The binder covered a mostly helical surface of the target, where exposed nonpolar side chains lay among charged ones, together with the adjoining strands and the amino terminus. The target was the mycothiol-dependent maleylpyruvate isomerase metal-binding domain-containing protein from Actinomycetota, and the binder was a 66-residue minibinder that faced it with its second and third helices. Every structure and binding effect described here was predicted by computation, not measured.

Target sequence: MDAYAELIAVAAGGRFRAPDGDGWTAEQIVAHVARNHEELITVTEAVLAGDEVRYDNRDSIDVRELNRYAASYGGLRGLADRVAETVTVLRDLASRLAERGNTLVPVRIQDGDDVLVDQPLPWGKLLELEEEVDVPRRLEQLEALRSG

Starting binder sequence: ESESERTLKEILTELMDEGKDVWKVALRLVREIRENGDPDDPDDIREIMKAIRKLMLKALAEVADQ

Predicted structure:
């Protein structure tokens, strides 16, 4: 089962405890995945169209935006549905990139307060990293909050 | 430096010494960790994936920086 399928199933069916300290709630974790997909979709569409575009993950890690986004989708169940919807769209767009995946897109990525990268990056590789590494990371983060 | 970070550095160093593409190696490692899991410490799995992501972003930045 791929990481998206597992994340969607866990989010839809699980019960979760509050995070330790200032960590993210289960809702915020799943909101991060779905909200980030919104930006990835927008940028991928622009790359396919040959338009100038940049990617910035700040809205997908801003707790205020995550809470607003989660509320707009009705909480954890609606967020799980939104992840399922957006991954379908994103995978379809990504399958059409071909050589356009080599497009250098200005990318700024933070992890908390640490700016990890702030420069043009090949867009297809970034999409691969987000699906293959970040989504499994968020699944493990979500599973760490499961009750019992 | 956690024990998980030390272990990750050792694994990546060994794979890099084999002359493999760092990007493909890191992706393979993430998939193996996810599928097999490290039963010793689940919180370490999360930190390992965070560290792998950070390393892969640095690798992308180095390749793109001409």
């Amino acid at each position: 089962m791929d990481a998206y399928a597992e994340l969607i199933a866990v989010a839809a069916g699980g019960r979760f405890r509050a995070p330790d300290g200032d960590g993210w709630t289960a809702e915020q974790i799943v909101a991060h995945v779905a909200r980030n997909h919104e930006e990835l979709i927008t940028v991928t569409e622009a790359v396919l169209a040959g338009d100038e575009v940049r990617y910035d993950n700040r809205d997908s890690i801003d707790v205020r935006e995550l809470n607003r986004y989660a509320a707009s989708y009705g909480g954890l169940r609606g967020l799980a549905d939104r992840v399922a919807e957006t991954v379908t769209v994103l995978r379809d767009l990504a399958s059409r990139l071909a050589e356009r995946g080599n497009t250098l897109v200005p990318v700024r990525i933070q992890d908390g307060d640490d700016v990890l990268v702030d420069q043009p990056l090949p867009w297809g590789k970034l999409l691969e990293l987000e699906e293959e590494v970040d989504v499994p990371r968020r699944l493990e983060q979500l599973e760490a909050l499961r009750s019992g | 430096e956690s024990e998980s970070e030390r272990t990750l550095k050792e694994i990546l160093t060994e794979l890099m010494d084999e002359g493999k593409d760092v990007w493909k190696v890191a992706l393979r490692l993430v998939r193996e960790i996810r599928e097999n899991g490290d039963p010793d410490d689940p919180d370490d799995i999360r930190e390992i994936m965070k560290a792998i992501r950070k390393l892969m972003l640095k690798a992308l930045a180095e390749v793109a920086d001409q």

Each mutant was made from, and compared with, the working design, meaning the best binder up to that point. All substitutions were in the binder.

## Mutant 1

The substitution p.Leu57Gln replaced a third-helix leucine that rested against target Ile109, Leu116 and Leu129. The modelled interaction got much weaker, and the starting design was retained. No reliable binding arrangement emerged, probably because a polar amide is costly to bury among aliphatic side chains.

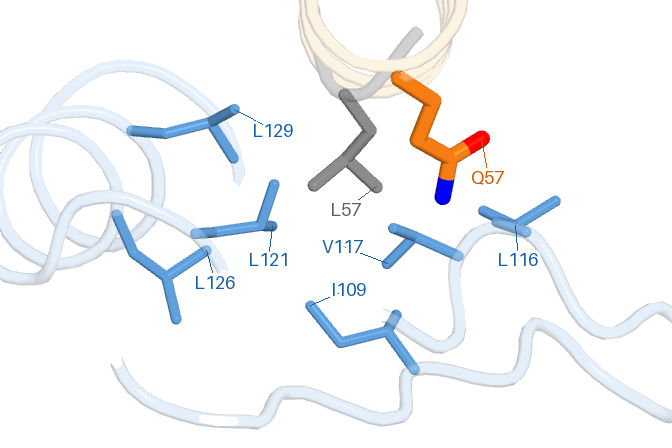
Substitution p.Leu57Gln overlaid on the earlier design's pose near target Ile109, Leu116 and Leu129, with the old side chain gray, the new one orange and target residues blue. Only one of the repeated predictions is pictured each time, with dashes for its possible hydrogen bonds; only those that persist from model to model count as bonds in the text.

## Mutant 2

This mutant combined p.Trp23Lys + p.Lys50Trp + p.Ala61Asn. Trp23 had lain against target Lys125 and Leu129 and hydrogen-bonded to Glu128, Lys50 had touched target Arg137, and Ala61 had met target Gln119, partly through a backbone hydrogen bond. The combination came out far behind in the prediction and could not be placed with confidence. Losing the broad tryptophan ring at position 23 was a plausible cause, but no substitution was tested alone.

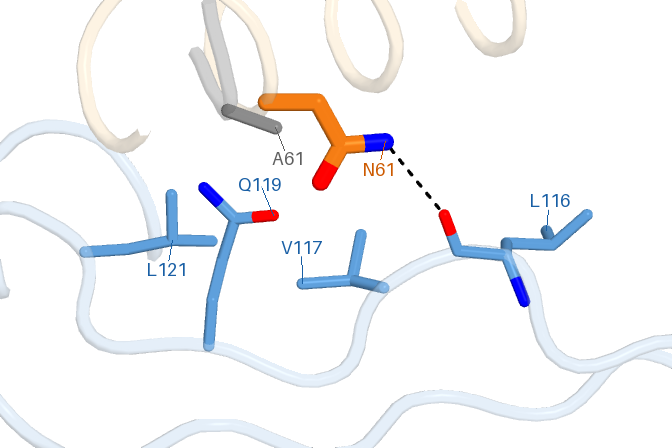
Substitution p.Ala61Asn near target Val117 and Gln119.

## Mutant 3

In p.Arg53Tyr, the original third-helix arginine lay across target Leu129 and Val133 and formed salt bridges with Glu130 and Asp134, close to the like-charged Arg137. The modelled interaction got stronger, making this the working design. Tyr53 covered target Leu129, Glu130, Val133 and Asp134 and hydrogen-bonded to Glu130, while binder Lys54 gained a salt bridge with target Asp111. The ring likely suited the nonpolar patch and relieved repulsion, outweighing the lost ion pairs.

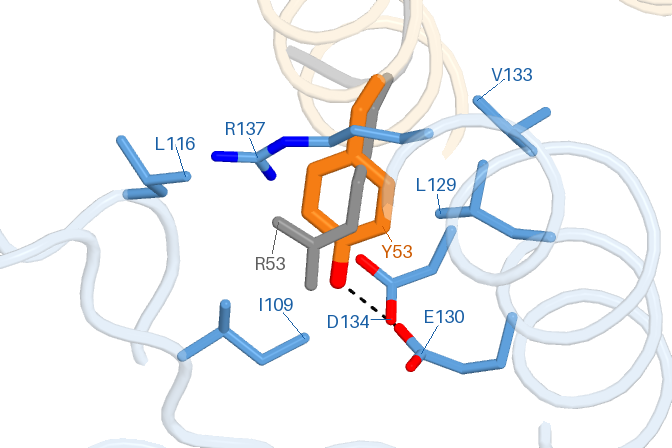
Substitution p.Arg53Tyr among target Leu129, Glu130, Val133, Asp134 and Arg137.

## Mutant 4

The substitution p.Lys50Asp reversed the charge of a lysine that paired with target Asp111 but also touched the positive Arg137. The prediction was essentially unchanged, and Lys50 stayed. Asp50 paired with target Arg137 instead, so one salt bridge apparently just replaced another.

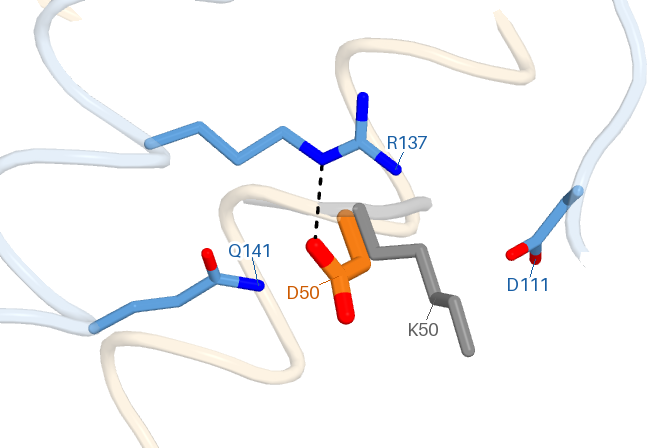
Substitution p.Lys50Asp with target Asp111 and Arg137.

## Mutant 5

Next came p.Thr7Arg + p.Met49Phe + p.Asp65Asn. Thr7, in the first helix, had no lasting target contact, Met49 touched target Pro136 and Arg137, and Asp65 hydrogen-bonded to target Gln119. The mutant came out ahead in the prediction, and all three substitutions were carried forward. Phe49 additionally reached target Glu140, Asn65 kept the hydrogen bond, and Arg7 stayed clear of the interface. Broader coverage by the ring may have helped, although its contribution was not isolated.

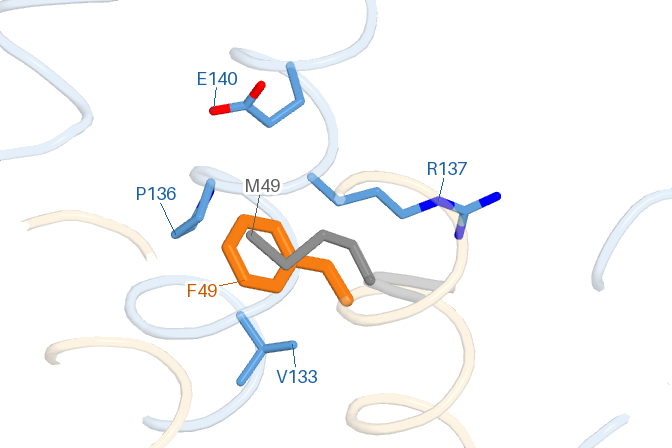
Substitution p.Met49Phe against target Pro136, Arg137 and Glu140.

## Mutant 6

With p.Asn65Ser, a shorter polar residue replaced the asparagine that hydrogen-bonded to target Gln119. The modelled interaction held about level, and Asn65 was kept. Ser65 only grazed that glutamine, suggesting that this bond near the binder's end contributed little.

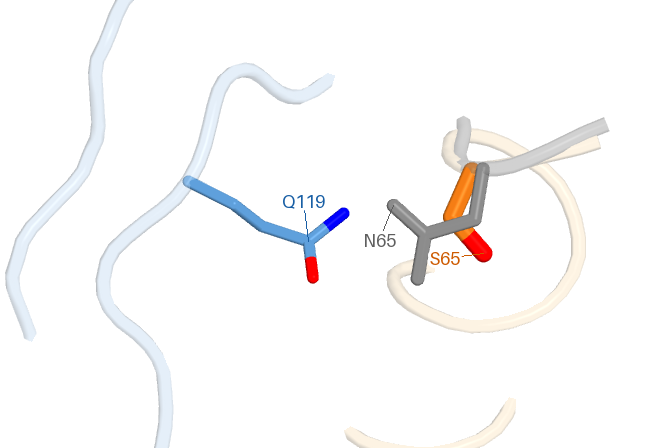
Substitution p.Asn65Ser beside target Gln119.

## Mutant 7

The substitutions p.Leu27Met + p.Val30Ala + p.Phe49Met spanned both contacting helices. Leu27 had touched target Glu128 and Glu132, Val30 had covered target Val133 and Pro136, and Phe49 had met target Pro136, Arg137 and Glu140. A much weaker modelled interaction followed, and the mutant was dropped. Met27 added target Leu129, but Ala30 scarcely reached the target and Met49 lost Glu140. Thinner packing around target Pro136 was a likely cause, though the individual effects were unresolved.

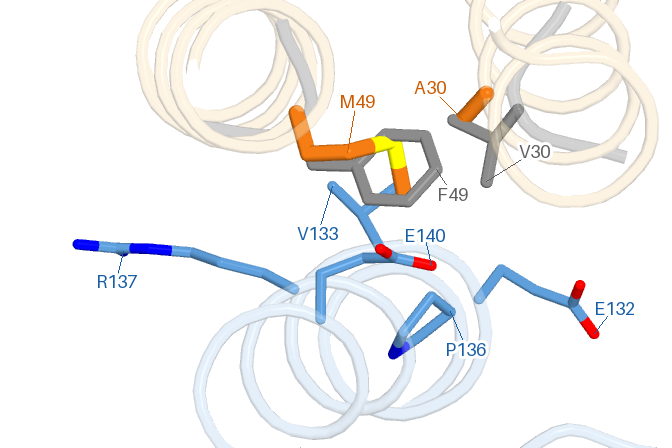
Substitutions p.Phe49Met and p.Val30Ala around target Val133, Pro136 and Glu140.

## Mutant 8

The substitution p.Arg34His altered a second-helix arginine that hydrogen-bonded to the backbone of target Met1, touched Ala3 and Pro136, and formed a salt bridge with Glu6. This mutant fell behind in the prediction and was set aside. His34 hydrogen-bonded to target Glu6 and touched Leu139, but probably lacked the reach and charge to hold the target's amino terminus as arginine had.

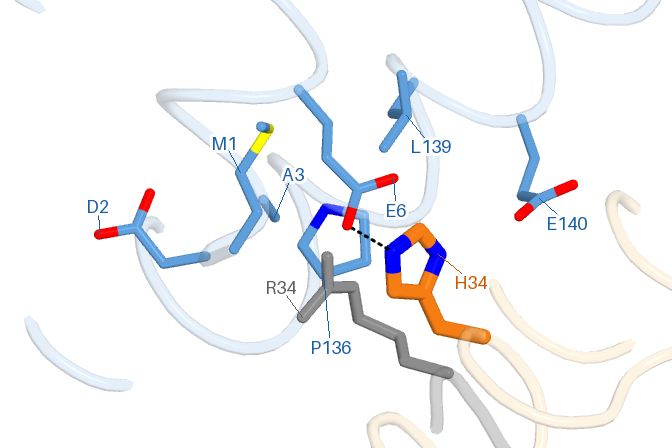
Substitution p.Arg34His near target Met1, Glu6 and Leu139.

## Mutant 9

In p.Ala61Val, the alanine's contact had been a backbone hydrogen bond to target Gln119. No appreciable change was predicted, so Ala61 remained. Val61 leaned on target Val117 and Gln119 without that bond, apparently an even exchange.

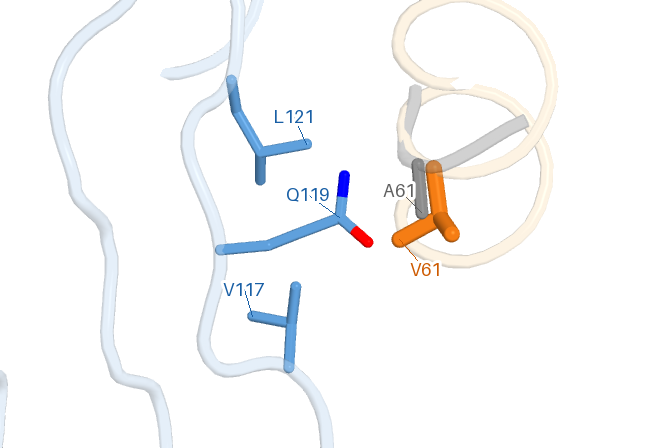
Substitution p.Ala61Val beside target Val117 and Gln119.

## Mutant 10

This mutant carried p.Lys50Ser + p.Leu57Met + p.Ala61Thr. Lys50 had lain between target Asp111 and Arg137, Leu57 against target Ile109, Leu116, Val117 and Leu129, and Ala61 beside target Gln119. The modelled interaction got weaker, and none was adopted. Ser50 hydrogen-bonded to target Arg137, Met57 traded target Leu116 for Leu126, and Thr61 touched Gln119 without the backbone bond. Because positions 50 and 61 had tolerated other single substitutions, a poorer fit of methionine was a reasonable but unconfirmed explanation.

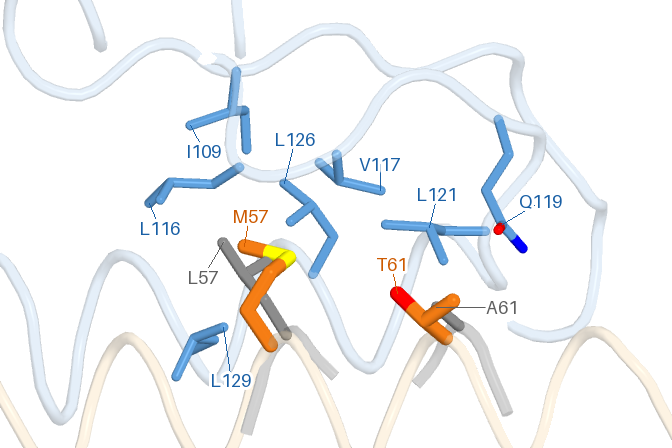
Substitutions p.Leu57Met and p.Ala61Thr near target Ile109, Leu116, Gln119 and Leu126.

## Mutant 11

The substitution p.Leu60Gln replaced a third-helix leucine nestled against target Leu121, Pro122 and Lys125. The prediction put it far behind the working design, which was kept. No dependable complex was obtained, suggesting that this largely hydrocarbon surface needed a nonpolar partner.

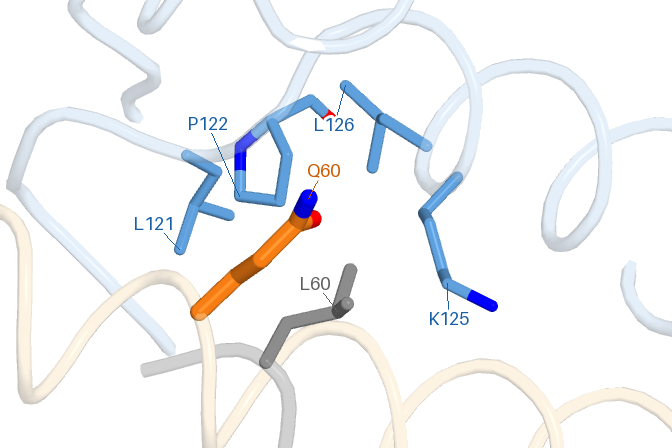
Substitution p.Leu60Gln overlaid on the earlier design's pose near target Leu121, Pro122 and Lys125.

## Mutant 12

Before p.Arg46Tyr, the arginine lay along target Glu140, Gln141 and Ala144. The modelled interaction strengthened, and the mutant became the working design. Tyr46 rested on target Arg137 and Gln141 and hydrogen-bonded to Arg137, while binder Pro42 gained contact with target Glu143 and Ala144. A neutral ring probably made a better neighbour for the target's arginine than another positive charge had.

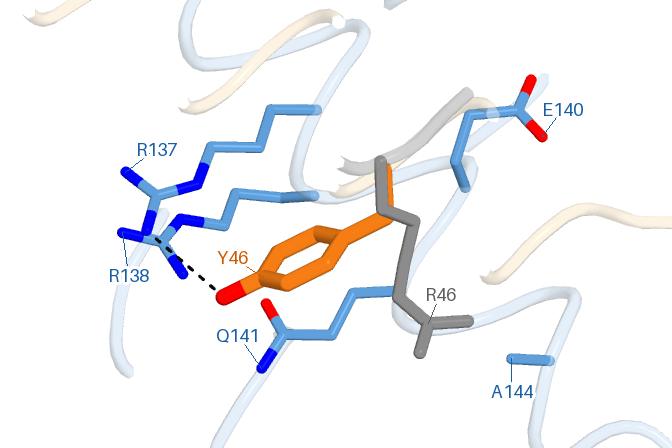
Substitution p.Arg46Tyr near target Arg137, Glu140, Gln141 and Ala144.

## Mutant 13

In p.Tyr46Val + p.Phe49Asn + p.Tyr53Leu, the original rings had lined a target helix: Tyr46 at Arg137 and Gln141, Phe49 at Pro136, Arg137 and Glu140, and Tyr53 from Leu129 to Asp134. The mutant came out far behind in the prediction and was not kept. Val46 lost steady contact, Asn49 touched only target Arg137, and Leu53 met target Leu116 and Val133 with no hydrogen bond. The rings appeared important as a group, though their separate shares were unknown.

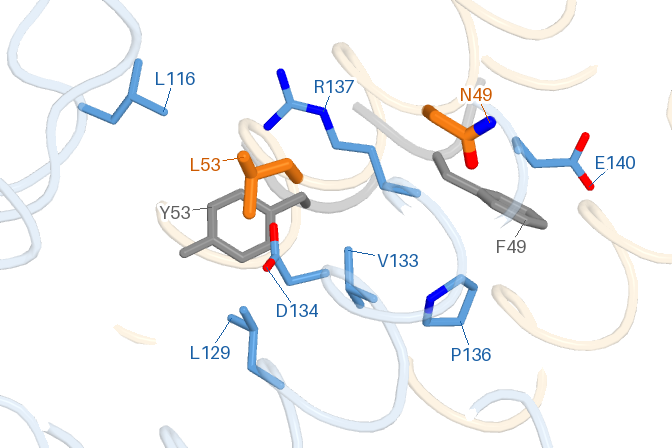
Substitutions p.Tyr53Leu and p.Phe49Asn near target Leu116, Val133 and Arg137.

## Mutant 14

The substitution p.Ala61Met lengthened the residue whose backbone bonded to target Gln119. The modelled interaction got neither stronger nor weaker to any clear degree, and alanine stayed. Like valine, Met61 touched target Val117 and Gln119 without the bond, so extra bulk at this edge seemed to offer no net benefit.

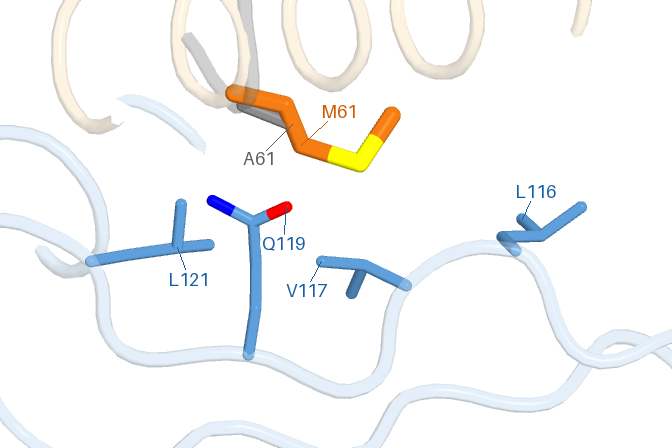
Substitution p.Ala61Met beside target Val117 and Gln119.

## Mutant 15

This mutant joined p.Tyr46Gln + p.Phe49Ile + p.Leu60Ile. Tyr46 had bonded to target Arg137 and touched Gln141, Phe49 had covered target Pro136, Arg137 and Glu140, and Leu60 had met target Leu121, Pro122 and Lys125. It finished behind in the prediction, leaving the working design in place. Gln46 lay on target Glu140 and Gln141, Ile49 on target Val133 and Arg137, and Ile60 kept leucine's partners. Losing the rings was the likelier cause, but isoleucine's lower helix propensity could also have contributed.

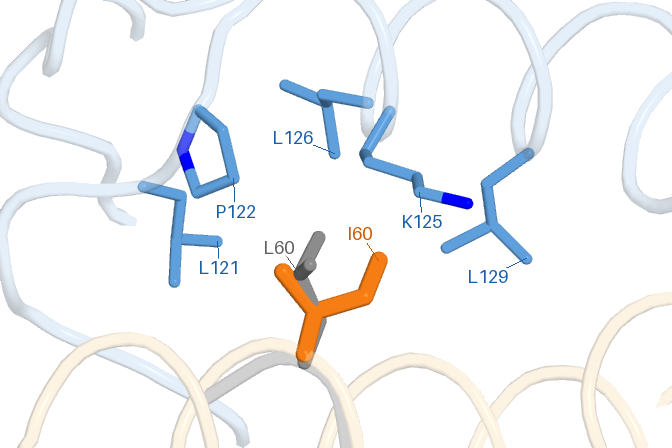
Substitution p.Leu60Ile against target Leu121, Pro122 and Lys125.

## Mutant 16

The substitution p.Val30Asp put a carboxylate where a second-helix valine had covered target Val133 and Pro136. The modelled interaction weakened sharply, so Val30 was retained. Asp30 lost that packing and sat near the negative target Glu132, and binder Arg34 lost its salt bridge with target Glu6. Charge repulsion probably compounded the loss of nonpolar contact.

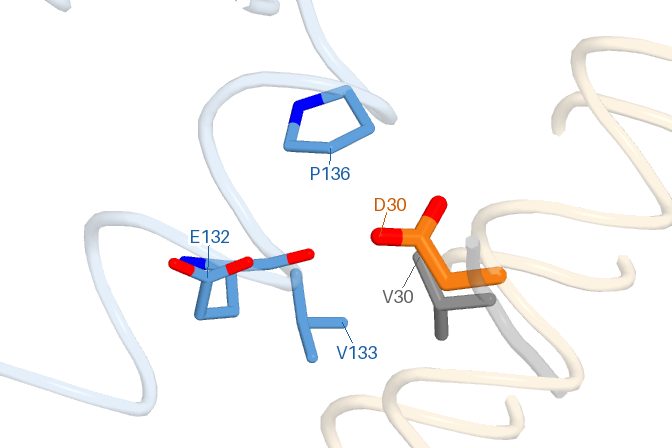
Substitution p.Val30Asp near target Glu132, Val133 and Pro136.

## Mutant 17

In p.Asp43Gln, the original aspartate only brushed target Ala144. The mutant came out ahead in the prediction and became the working design. Gln43 was equally peripheral, while binder Tyr46 gained contact with target Glu140 and lost its hydrogen bond to Arg137. These contacts did not readily explain the gain, although removing a negative charge near an acidic stretch of the target may have helped.

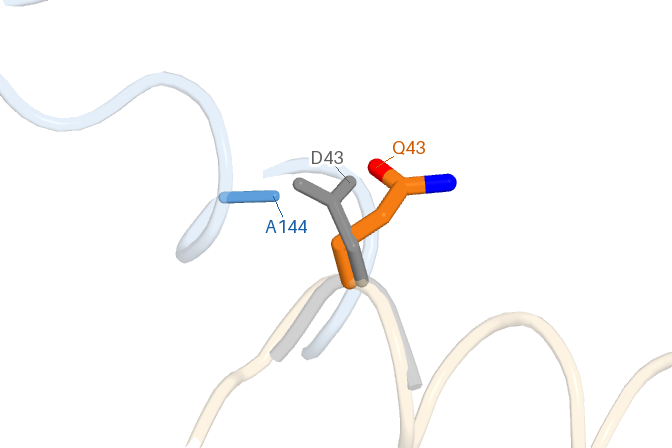
Substitution p.Asp43Gln beside target Ala144.

## Mutant 18

The substitution p.Leu15Ala shortened a first-helix residue with no persistent target contact. The prediction stayed much the same, and Leu15 was kept. Ala15 also lay away from the target, which likely explained the indifference.

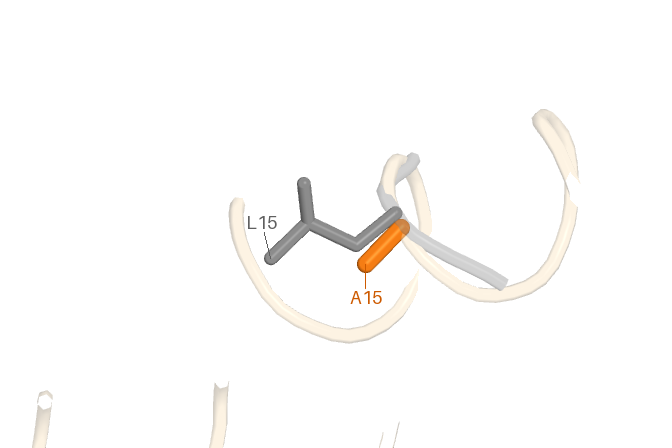
Substitution p.Leu15Ala, with no target residue close enough to be drawn.

## Mutant 19

With p.Arg34Phe, an aromatic ring replaced the arginine that bonded to target Glu6 and the Met1 backbone and touched Ala3 and Pro136. The modelled interaction got weaker, and Arg34 remained. Phe34 lay against target Met1, Ala3, Pro136 and Leu139 but formed no polar bonds, and binder Val30 lost contact with target Pro136. As with histidine, the new contacts apparently could not replace arginine's salt bridge and backbone bond.

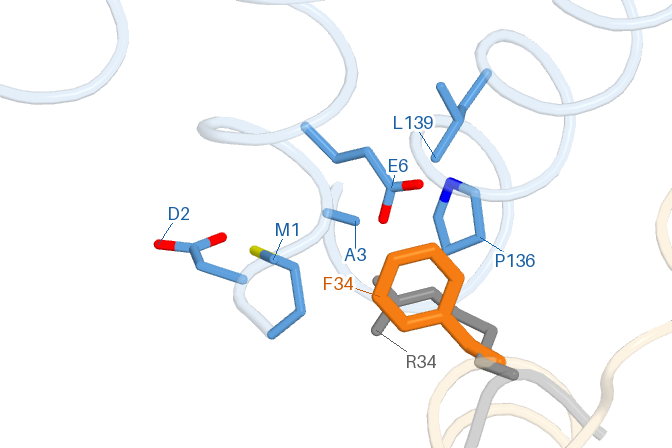
Substitution p.Arg34Phe near target Met1, Ala3, Glu6 and Pro136.

## Final design

Mutant 17 was the best overall, carrying p.Thr7Arg + p.Asp43Gln + p.Arg46Tyr + p.Met49Phe + p.Arg53Tyr + p.Asp65Asn relative to the start. It came out far ahead of the starting design in the prediction, with a confidently modelled interface.

Final binder sequence: ESESERRLKEILTELMDEGKDVWKVALRLVREIRENGDPDDPQDIYEIFKAIYKLMLKALAEVANQ

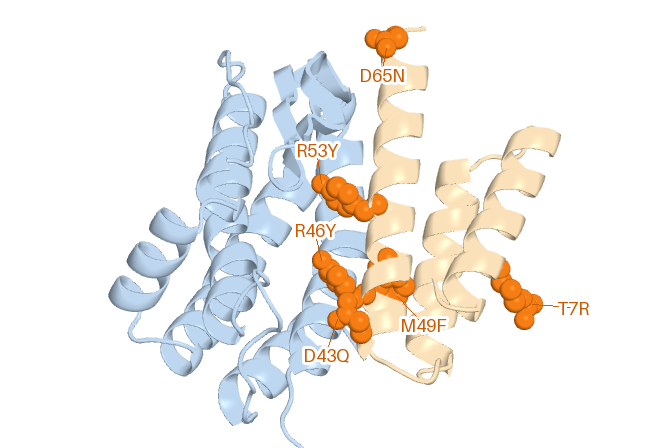
The whole final complex, with the target pale blue, the binder pale orange and the side chains that differ from the start as orange spheres.

## What the predictions favored

The predictions favored nonpolar side chains at binder positions 30, 57 and 60: valine over target Val133 and Pro136, leucine against Ile109, Leu116, Val117 and Leu129, and leucine against Leu121 and Pro122. Aromatic rings were preferred along the target helix from Leu129 to Gln141, with separate support for binder Tyr46 and Tyr53 and support only in combinations for Phe49. At binder position 34, arginine was favored for reaching target Glu6 and the Met1 backbone.

Binder Trp23 and Leu27, and the salt bridge from binder Arg31 to target Glu132, persisted but were never tested alone. Glutamine was preferred to aspartate at position 43 for uncertain reasons, while positions 15, 50, 61 and 65 tolerated the single substitutions tried.

The predictions argued against glutamine at binder position 57 or 60, an acid at position 30 beside target Glu132, histidine or phenylalanine at position 34, and replacing several of the third helix's aromatic rings at once.